Designing a minibinder against a putative gamma-glutamylcyclotransferase from Aspergillus

The binder covered a broad surface of this putative Aspergillus gamma-glutamylcyclotransferase: a short helix near the N-terminus, the proline-rich loop after it, and a sheet face where aromatic and aliphatic side chains lay among charged ones. The minibinder, 90 residues long, met this surface mainly with its own sheet and its C-terminal helix. All structures and binding outcomes here were computed, and none came from experiment.

Target sequence: MVRSLIRAAENPPDLTTPYRPSFRDVLYFFYGTLMDPKTLAHVLGRSDTPELRRCCIFAHKIMLWGEYPALVEGPLEQTVHGVVGKIKSAKEVGRLVSYETDVYRVDGCTVWFDDGSSSYAETFVWCDDVSLLRDGSFDLRDWLLKRKELEIQEGK

Starting binder: MSEENRKNYGKEPFTQETKDGGEVEGVIKQMSRNTVSVEFVAPASFEESLKALNLKGAEFLQVGDKVIFRFEMPKKELSEVLKKIVAVFL

Folding the sequences together gives this model.
């Protein structure tokens, strides 16, 4: 259960242990390869295309790790656009964590929808050496085209 | 060699009901060995009261009818600062 702020003020959190991802129904924000519903379905082990909703987050920016996007903290007004999907089990969370590997960690964020509403979500943020990152932008369409070309080459 | 410290930084999400029946959602997180931050979303009606706390370095951004607040502080000051923030909402 999430504590109230008054309870946290009375008994400040320890914060000496790593943040644990939720194992209950929770929204996850995706800003990279998992914005593709087919890729996400495969990773989650679902037969259906997941329902995804467009949104953005503040206080973050995208950098690049090779051809992959990496989410890092940024100025409060800076936005990253993406999508949210509902993750329904600890098994699905484990699959997401395995897909992202240990250079990312799960972090909490607030997502904002086009209708002005907001919600709590979890997302993957970069947690390795920032010197591995470079400036740039991620383009899902480009990434999908490159993957299709590689599949054709390996298929021969 | 300090990448292990970044991986071990903890966070605690929180909620708070406001005196006008609204809701605040946020997170307390460790930023470095000795610093923490509070970040939350609150009804925009509380922005002036939060600014009146005069927390040096606090950042505010209004988005629609809500305000995003972010403030970093020494870890030892967390309880005192949270009590001031809570008083705005109660």
């Amino acid at each position: 259960m999430v504590r109230s702020l008054i309870r946290a003020a009375e008994n400040p959190p320890d914060l000496t242990t790593p943040y644990r991802p939720s194992f209950r129904d929770v929204l996850y924000f995706f800003y990279g390869t998992l914005m593709d519903p087919k890729t996400l379905a495969h990773v989650l082990g679902r037969s259906d295309t997941p329902e995804l909703r467009r949104c953005c987050i503040f206080a973050h920016k995208i950098m690049l790790w090779g051809e992959y996007p990496a989410l890092v903290e940024g100025p409060l007004e800076q936005t990253v656009h993406g999508v949210v999907g509902k993750i329904k089990s600890a098994k699905e969370v484990g699959r997401l964590v395995s897909y992202e590997t240990d250079v990312y960690r799960v972090d909490g964020c607030t997502v904002w929808f086009d209708d002005g509403s907001s919600s709590y979500a979890e997302t993957f943020v970069w947690c390795d050496d920032v010197s591995l990152l470079r400036d740039g932008s991620f383009d899902l369409r480009d990434w999908l085209l490159k993957r299709k070309e590689l599949e054709i080459q390996e298929g021969k | 060699m300090s990448e292990e410290n970044r991986k071990n930084y903890g966070k605690e999400p929180f909620t708070q009901e406001t005196k006008d029946g609204g809701e605040v959602e946020g997170v307390i997180k460790q930023m470095s060995r000795n610093t923490v931050s509070v970040e939350f979303v609150a009804p925009a009606s509380f922005e002036e009261s939060l600014k009146a706390l005069n927390l040096k370095g606090a950042e505010f951004l209004q988005v629609g009818d809500k305000v995003i607040f972010r403030f970093e502080m020494p870890k030892k000051e967390l309880s005192e600062v949270l009590k001031k923030i809570v008083a705005v909402f109660l």

Each trial edited the best design so far, called the reference, and was judged against it.

Trial 1 made T15S/K66I. Binder Thr15, on strand 1, paired its backbone with target Arg3 and Leu5, while Lys66, on strand 5, lay against target Trp112 and hydrogen-bonded to Ser118. The modelled interface deteriorated severely. The binder could no longer be placed reliably, leaving no contacts to interpret. Serine favors strands less than threonine does, and isoleucine lacks lysine's polar tip, so either edit might have been responsible.

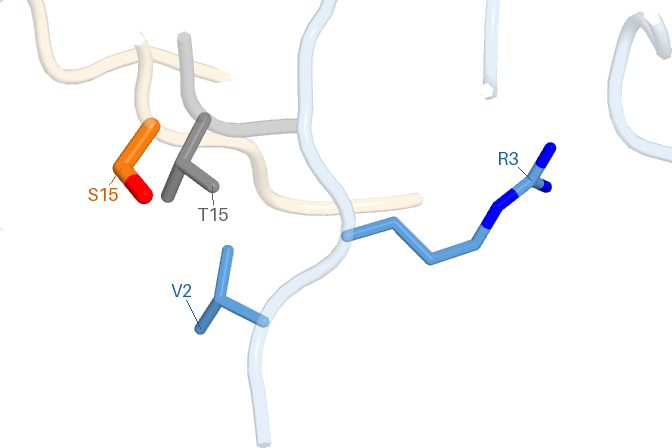
T15S beside target Val2 and Arg3, with the old side chain in gray, the new one in orange and target residues in blue. The close-ups each come from a single predicted structure, whose polar contacts are dashed; the description keeps to bonds found in a majority of the models.

Trial 2 made E25S on strand 2, where the glutamate only grazed target Ser119 and Tyr120. Predicted binding was about the same, and the reference stayed. The serine found no lasting partner, which suggested that this position contributed little.

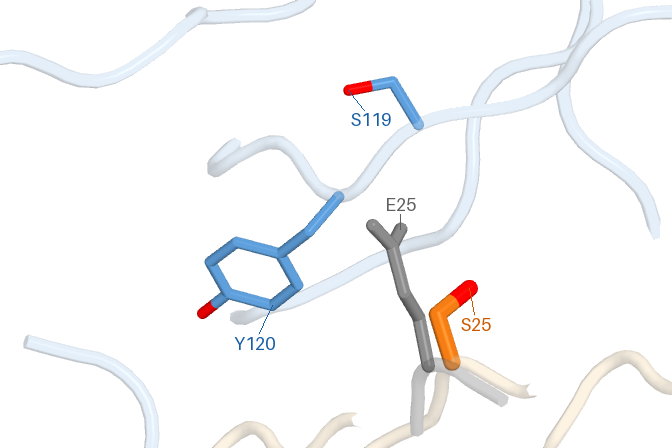
E25S near target Ser119 and Tyr120.

In trial 3, E3K/K83E reversed two charges. Binder Glu3, on helix 1, had no consistent contact, and Lys83, on helix 3, rested on target Ala9. The modelled interface was essentially as good as before, and neither edit was kept. Lys3 remained free of the target and Glu83 just brushed Ala9, so neither charge appeared important.

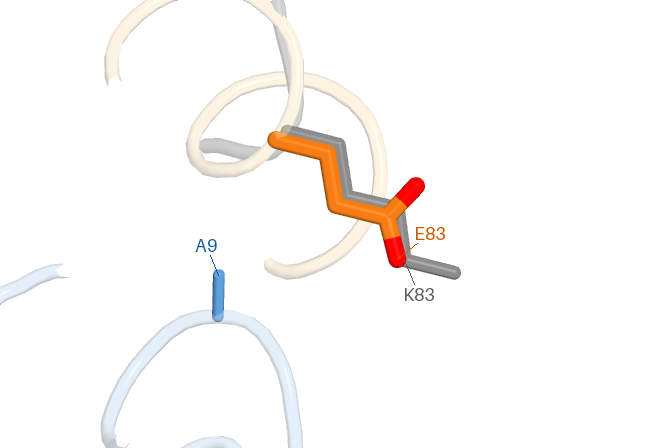
K83E beside target Ala9.

Trial 4 combined M31K/K75R. Binder Met31, on strand 2, made glancing contact with target Glu73, as did Lys75, on helix 3, with target Leu15 and Thr16. The pair was predicted to improve binding and became the reference. Lys31 formed a salt bridge with target Glu73, while Arg75 formed one with target Asp14 and lay against Thr16. Giving these acids positive partners probably helped, although the edits' contributions could not be separated.

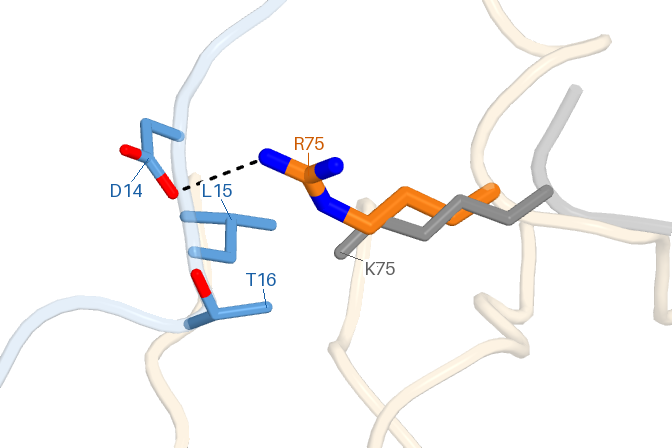
K75R with target Asp14, Leu15 and Thr16.

Trial 5 made Q16M/L61M. Binder Gln16, on strand 1, touched target Leu5 and Ile6 and hydrogen-bonded to their backbone. Leu61, on strand 4, sat against target Phe58, Leu76 and Glu77. Predicted binding hardly changed, so the reference stood. Both methionines kept the same neighbors, though Met16 gave up the hydrogen bonds. A flexible nonpolar chain was apparently an adequate substitute at these sites.

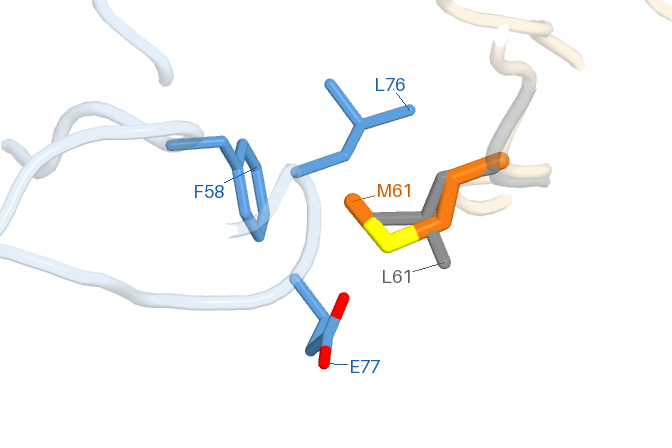
L61M among target Phe58, Leu76 and Glu77.

Trial 6, L61V, changed the same leucine beside target Phe58, Leu76 and Glu77. This design was predicted to bind worse and was dropped. Valine still touched Leu76 and Glu77 but no longer reached Phe58. Since leucine and methionine both met that ring, the position seemed to need length as well as hydrophobicity.

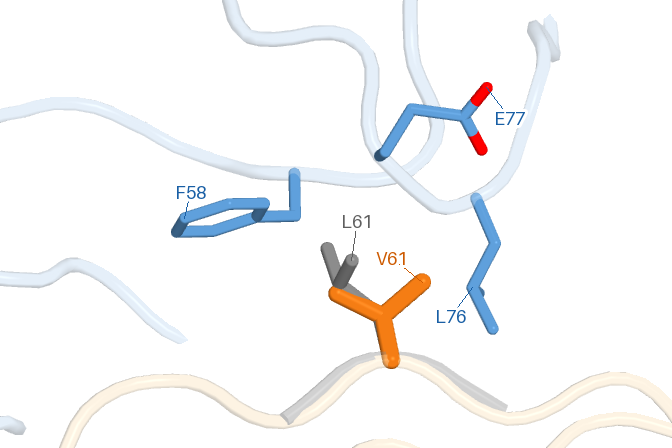
L61V among target Phe58, Leu76 and Glu77.

Trial 7 made Q30N on strand 2, where the glutamine lay across target Leu15 and Thr16. The modelled interface deteriorated, and the edit was discarded. Asparagine retained Leu15 but lost Thr16, and binder Ile28 also came away from Leu15. With one methylene fewer, the side chain probably covered this loop less well.

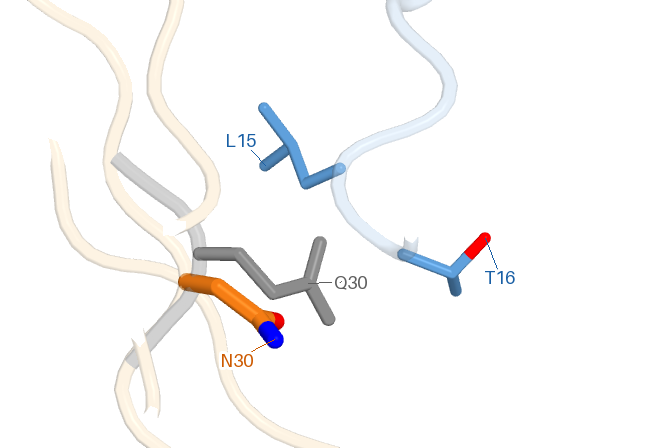
Q30N beside target Leu15 and Thr16.

In trial 8 the edits were R70H/S79F. Binder Arg70, on strand 5, hydrogen-bonded to the backbone of target Gly74 and leaned on Leu76. Ser79, on helix 3, hydrogen-bonded to the backbone of target Ala9 and touched Pro12. The pair was predicted to impair binding greatly and was not kept. His70 made no lasting contact, while Phe79 lay against target Ala9, Glu10 and Pro12 without the hydrogen bond. The added nonpolar contact apparently could not replace the lost bonds to the target backbone, but which edit cost more was unclear.

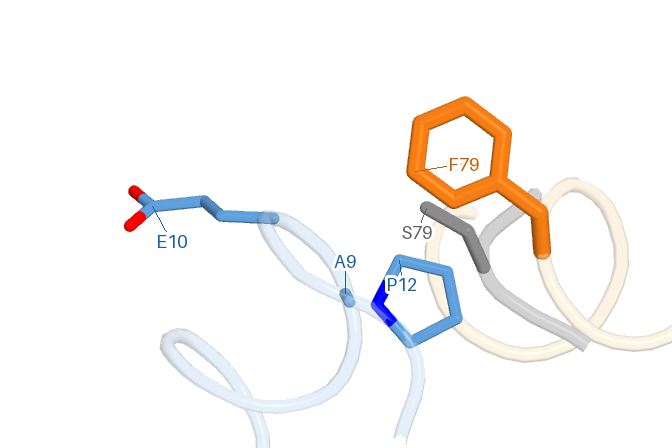
S79F with target Ala9, Glu10 and Pro12.

Trial 9 made F14G on strand 1, where the ring rested on target Leu5. The variant was predicted to bind worse, leaving the reference in place. Gly14 had no stable contact, the binder shifted, and the backbone hydrogen bond between binder Gly10 and target Leu15 disappeared. Glycine likely both removed hydrophobic contact and loosened the strand.

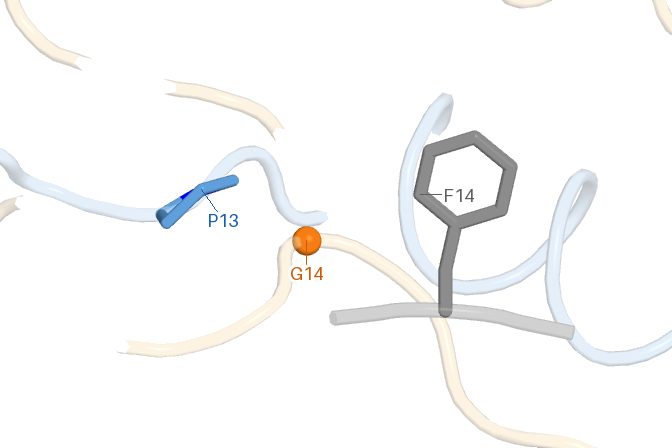
F14G near target Pro13, with the old binder superimposed on the new pose.

Trial 10, P13D, changed the adjacent strand 1 residue, which touched target Val2 and Tyr120. The modelled interface improved, and P13D joined M31K/K75R in the reference. Asp13 stayed against Tyr120 and formed a salt bridge with target Arg24, despite lying near the like charge of target Glu122. Nearby, binder Arg6 gained a salt bridge with target Asp128, and binder Gly10 a backbone hydrogen bond with target Thr17. The charge pairing at position 13 was a plausible cause, though removing proline may also have let the strand settle differently.

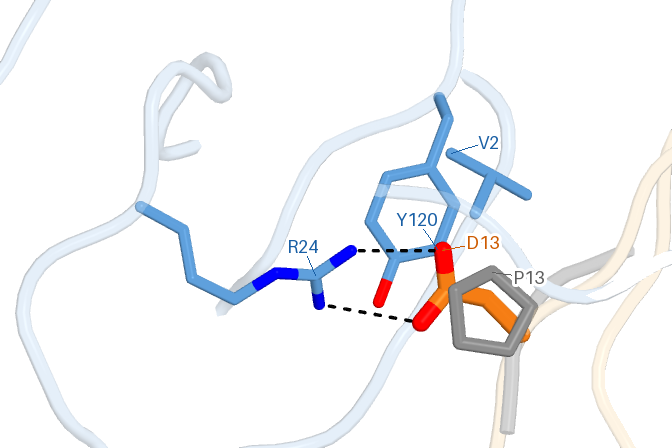
P13D with target Val2, Arg24 and Tyr120.

Trial 11 made E39L/K83M. Binder Glu39, on strand 3, skimmed target Ala59, and Lys83 rested on target Ala9. The design was predicted to bind far worse and was set aside. Leu39 still only skimmed Ala59, and Met83 touched target Glu10 as well as Ala9. These local contacts did not explain the size of the loss. Elsewhere, binder Arg75 lost its salt bridge with target Asp14 and binder Lys29 its hydrogen bond to target Gly108, so the effect may have been indirect.

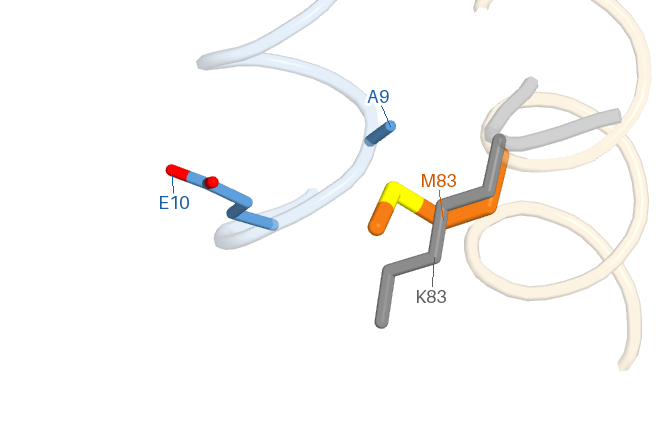
K83M beside target Ala9 and Glu10.

Trial 12 made K11Y on strand 1. On the target, the lysine touched Tyr19 and Asp107, hydrogen-bonded to Tyr120 and formed a salt bridge with Glu122, while lying near the positive Arg24. Predicted binding stayed level, and the reference was retained. Tyr11 hydrogen-bonded to target Tyr19 and Glu122 and spread over Val106, Asp107 and Gly108. These contacts and the relief of repulsion may have roughly offset the lost salt bridge.

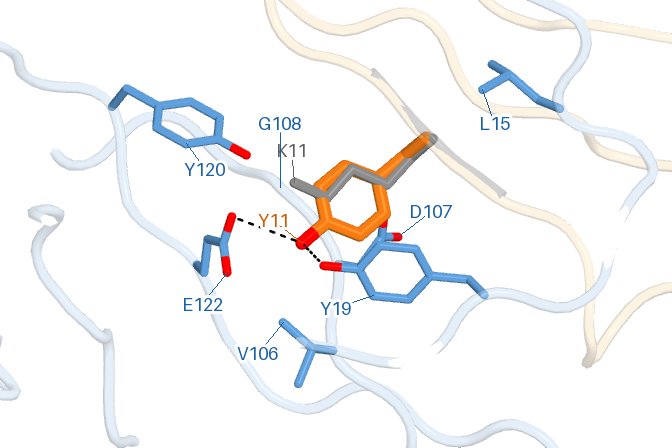
K11Y among target Leu15, Tyr19, Val106, Asp107, Gly108, Tyr120 and Glu122.

Trial 13, K11H/S37R, changed the same lysine, between target Tyr19, Asp107, Tyr120 and Glu122, along with a strand 3 serine that had no regular partner. Together the edits were predicted to improve binding, and both entered the reference. His11 lay against target Tyr19, Val106 and Asp107 and hydrogen-bonded to Tyr120, Glu122 and the Val106 backbone. Arg37 formed a salt bridge with target Glu73. Binder Asn8 also paired its backbone with target Tyr19, but that had happened with K11Y without net benefit. The gain could have come from histidine's compact polar ring, the new salt bridge, or both.

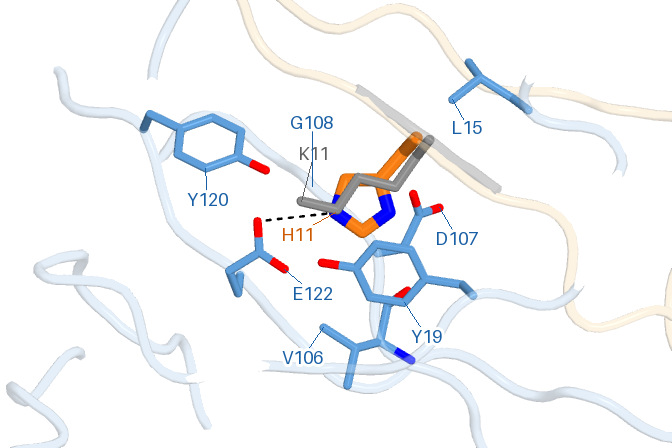
K11H among target Leu15, Tyr19, Val106, Asp107, Gly108, Tyr120 and Glu122.

Trial 14 made K29Y/S79V. Binder Lys29, on strand 2, formed a salt bridge with target Asp107 and hydrogen-bonded to the Gly108 backbone. Ser79 held the backbone of target Ala9 and touched Pro12. The modelled interface deteriorated sharply, and the edits were dropped. Tyr29 only grazed target Leu15 and Glu73, and Val79 kept Pro12 but lost the hydrogen bond. As in trial 8, the loss of polar anchors was the likely cause, with the share due to position 79 unresolved.

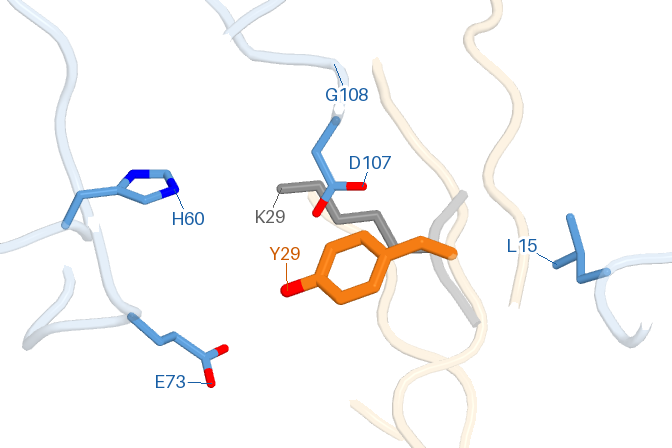
K29Y with target Leu15, His60, Glu73, Asp107 and Gly108.

In trial 15, E25A/K31R altered strand 2. Binder Glu25 brushed target Ser118, Ser119 and Tyr120, and Lys31 paired with target Glu73 close to the positive Arg105. There was no appreciable change in predicted binding, and the reference stayed. Ala25 had no persistent contact and Arg31 preserved the salt bridge, suggesting that either basic residue could serve there.

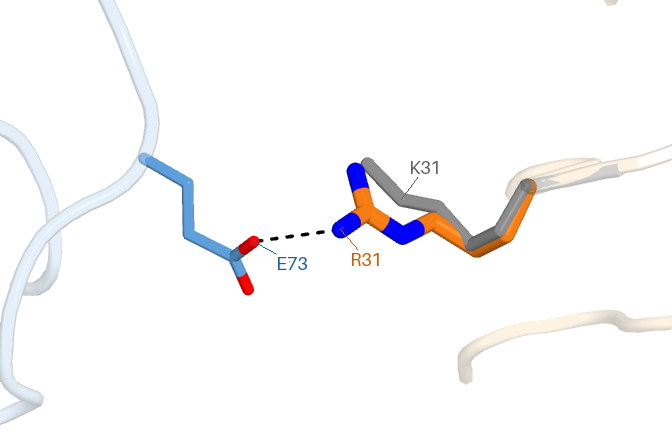
K31R beside target Glu73.

Trial 16 made N8S/H11V. Binder Asn8, in the loop before strand 1, lay against target Tyr19 and hydrogen-bonded to its backbone. His11 hydrogen-bonded to target Val106, Tyr120 and Glu122. The pair was predicted to impair binding severely and was rejected. Ser8 touched target Arg105 instead of Tyr19, and Val11 made only faint contact with target Leu15, Asp107 and Gly108. Valine's side chain cannot hydrogen-bond as lysine, tyrosine and histidine had, which may explain part of the loss, but N8S could also have contributed.

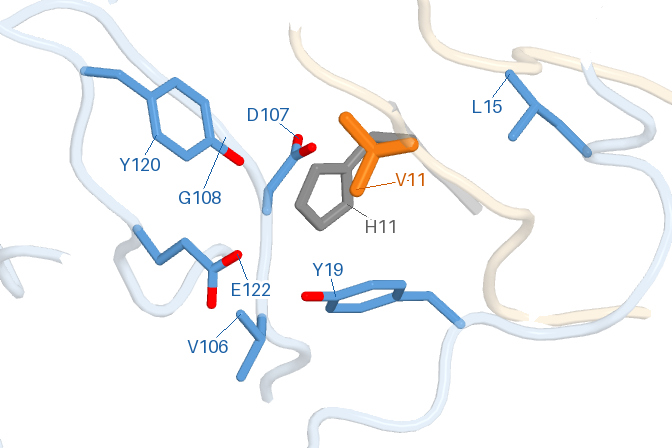
H11V among target Leu15, Tyr19, Val106, Asp107, Gly108, Tyr120 and Glu122.

The best design was that of trial 13, carrying K11H/P13D/M31K/S37R/K75R. It was predicted to bind far better than the starting binder, and its interface was modelled with confidence.

Final binder: MSEENRKNYGHEDFTQETKDGGEVEGVIKQKSRNTVRVEFVAPASFEESLKALNLKGAEFLQVGDKVIFRFEMPRKELSEVLKKIVAVFL

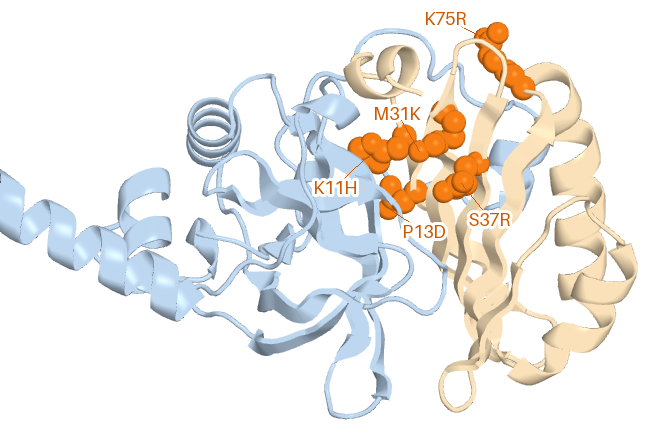
The whole final complex, with the target in pale blue, the binder in pale orange and the side chains that differ from the start as orange spheres.

The predictions favored a binder that kept its hydrophobic footing. Strand 1 paired with target Arg3 and Leu5 through the backbone of binder Thr15, while binder Phe14, Leu82, Val86 and Phe89 gathered around target Leu5. Binder Val41, Leu61, Val63 and Ile68 covered the target patch around Phe58 and Trp112. Reach appeared to matter: position 61 suited leucine or methionine, and position 30 suited glutamine better than asparagine.

Around that footing, the predictions favored complementary charge, and every improving trial added a salt bridge at an edited position. The preferred pattern was aspartate at binder position 13 for target Arg24, lysine or arginine at 31 and arginine at 37 for target Glu73, and arginine at 75 for target Asp14, with a hydrogen-bonding side chain such as histidine at 11. Of the retained edits, only P13D was tested alone. Binder positions 3 and 25 seemed tolerant.

The predictions argued against trimming the side chains at binder positions 14, 30 and 61. They also disfavored the paired edits that replaced Thr15 and Lys66, put nonpolar residues at 39 and 83, or removed the hydrogen bonds that binder Asn8, His11, Lys29, Arg70 and Ser79 made to the target backbone.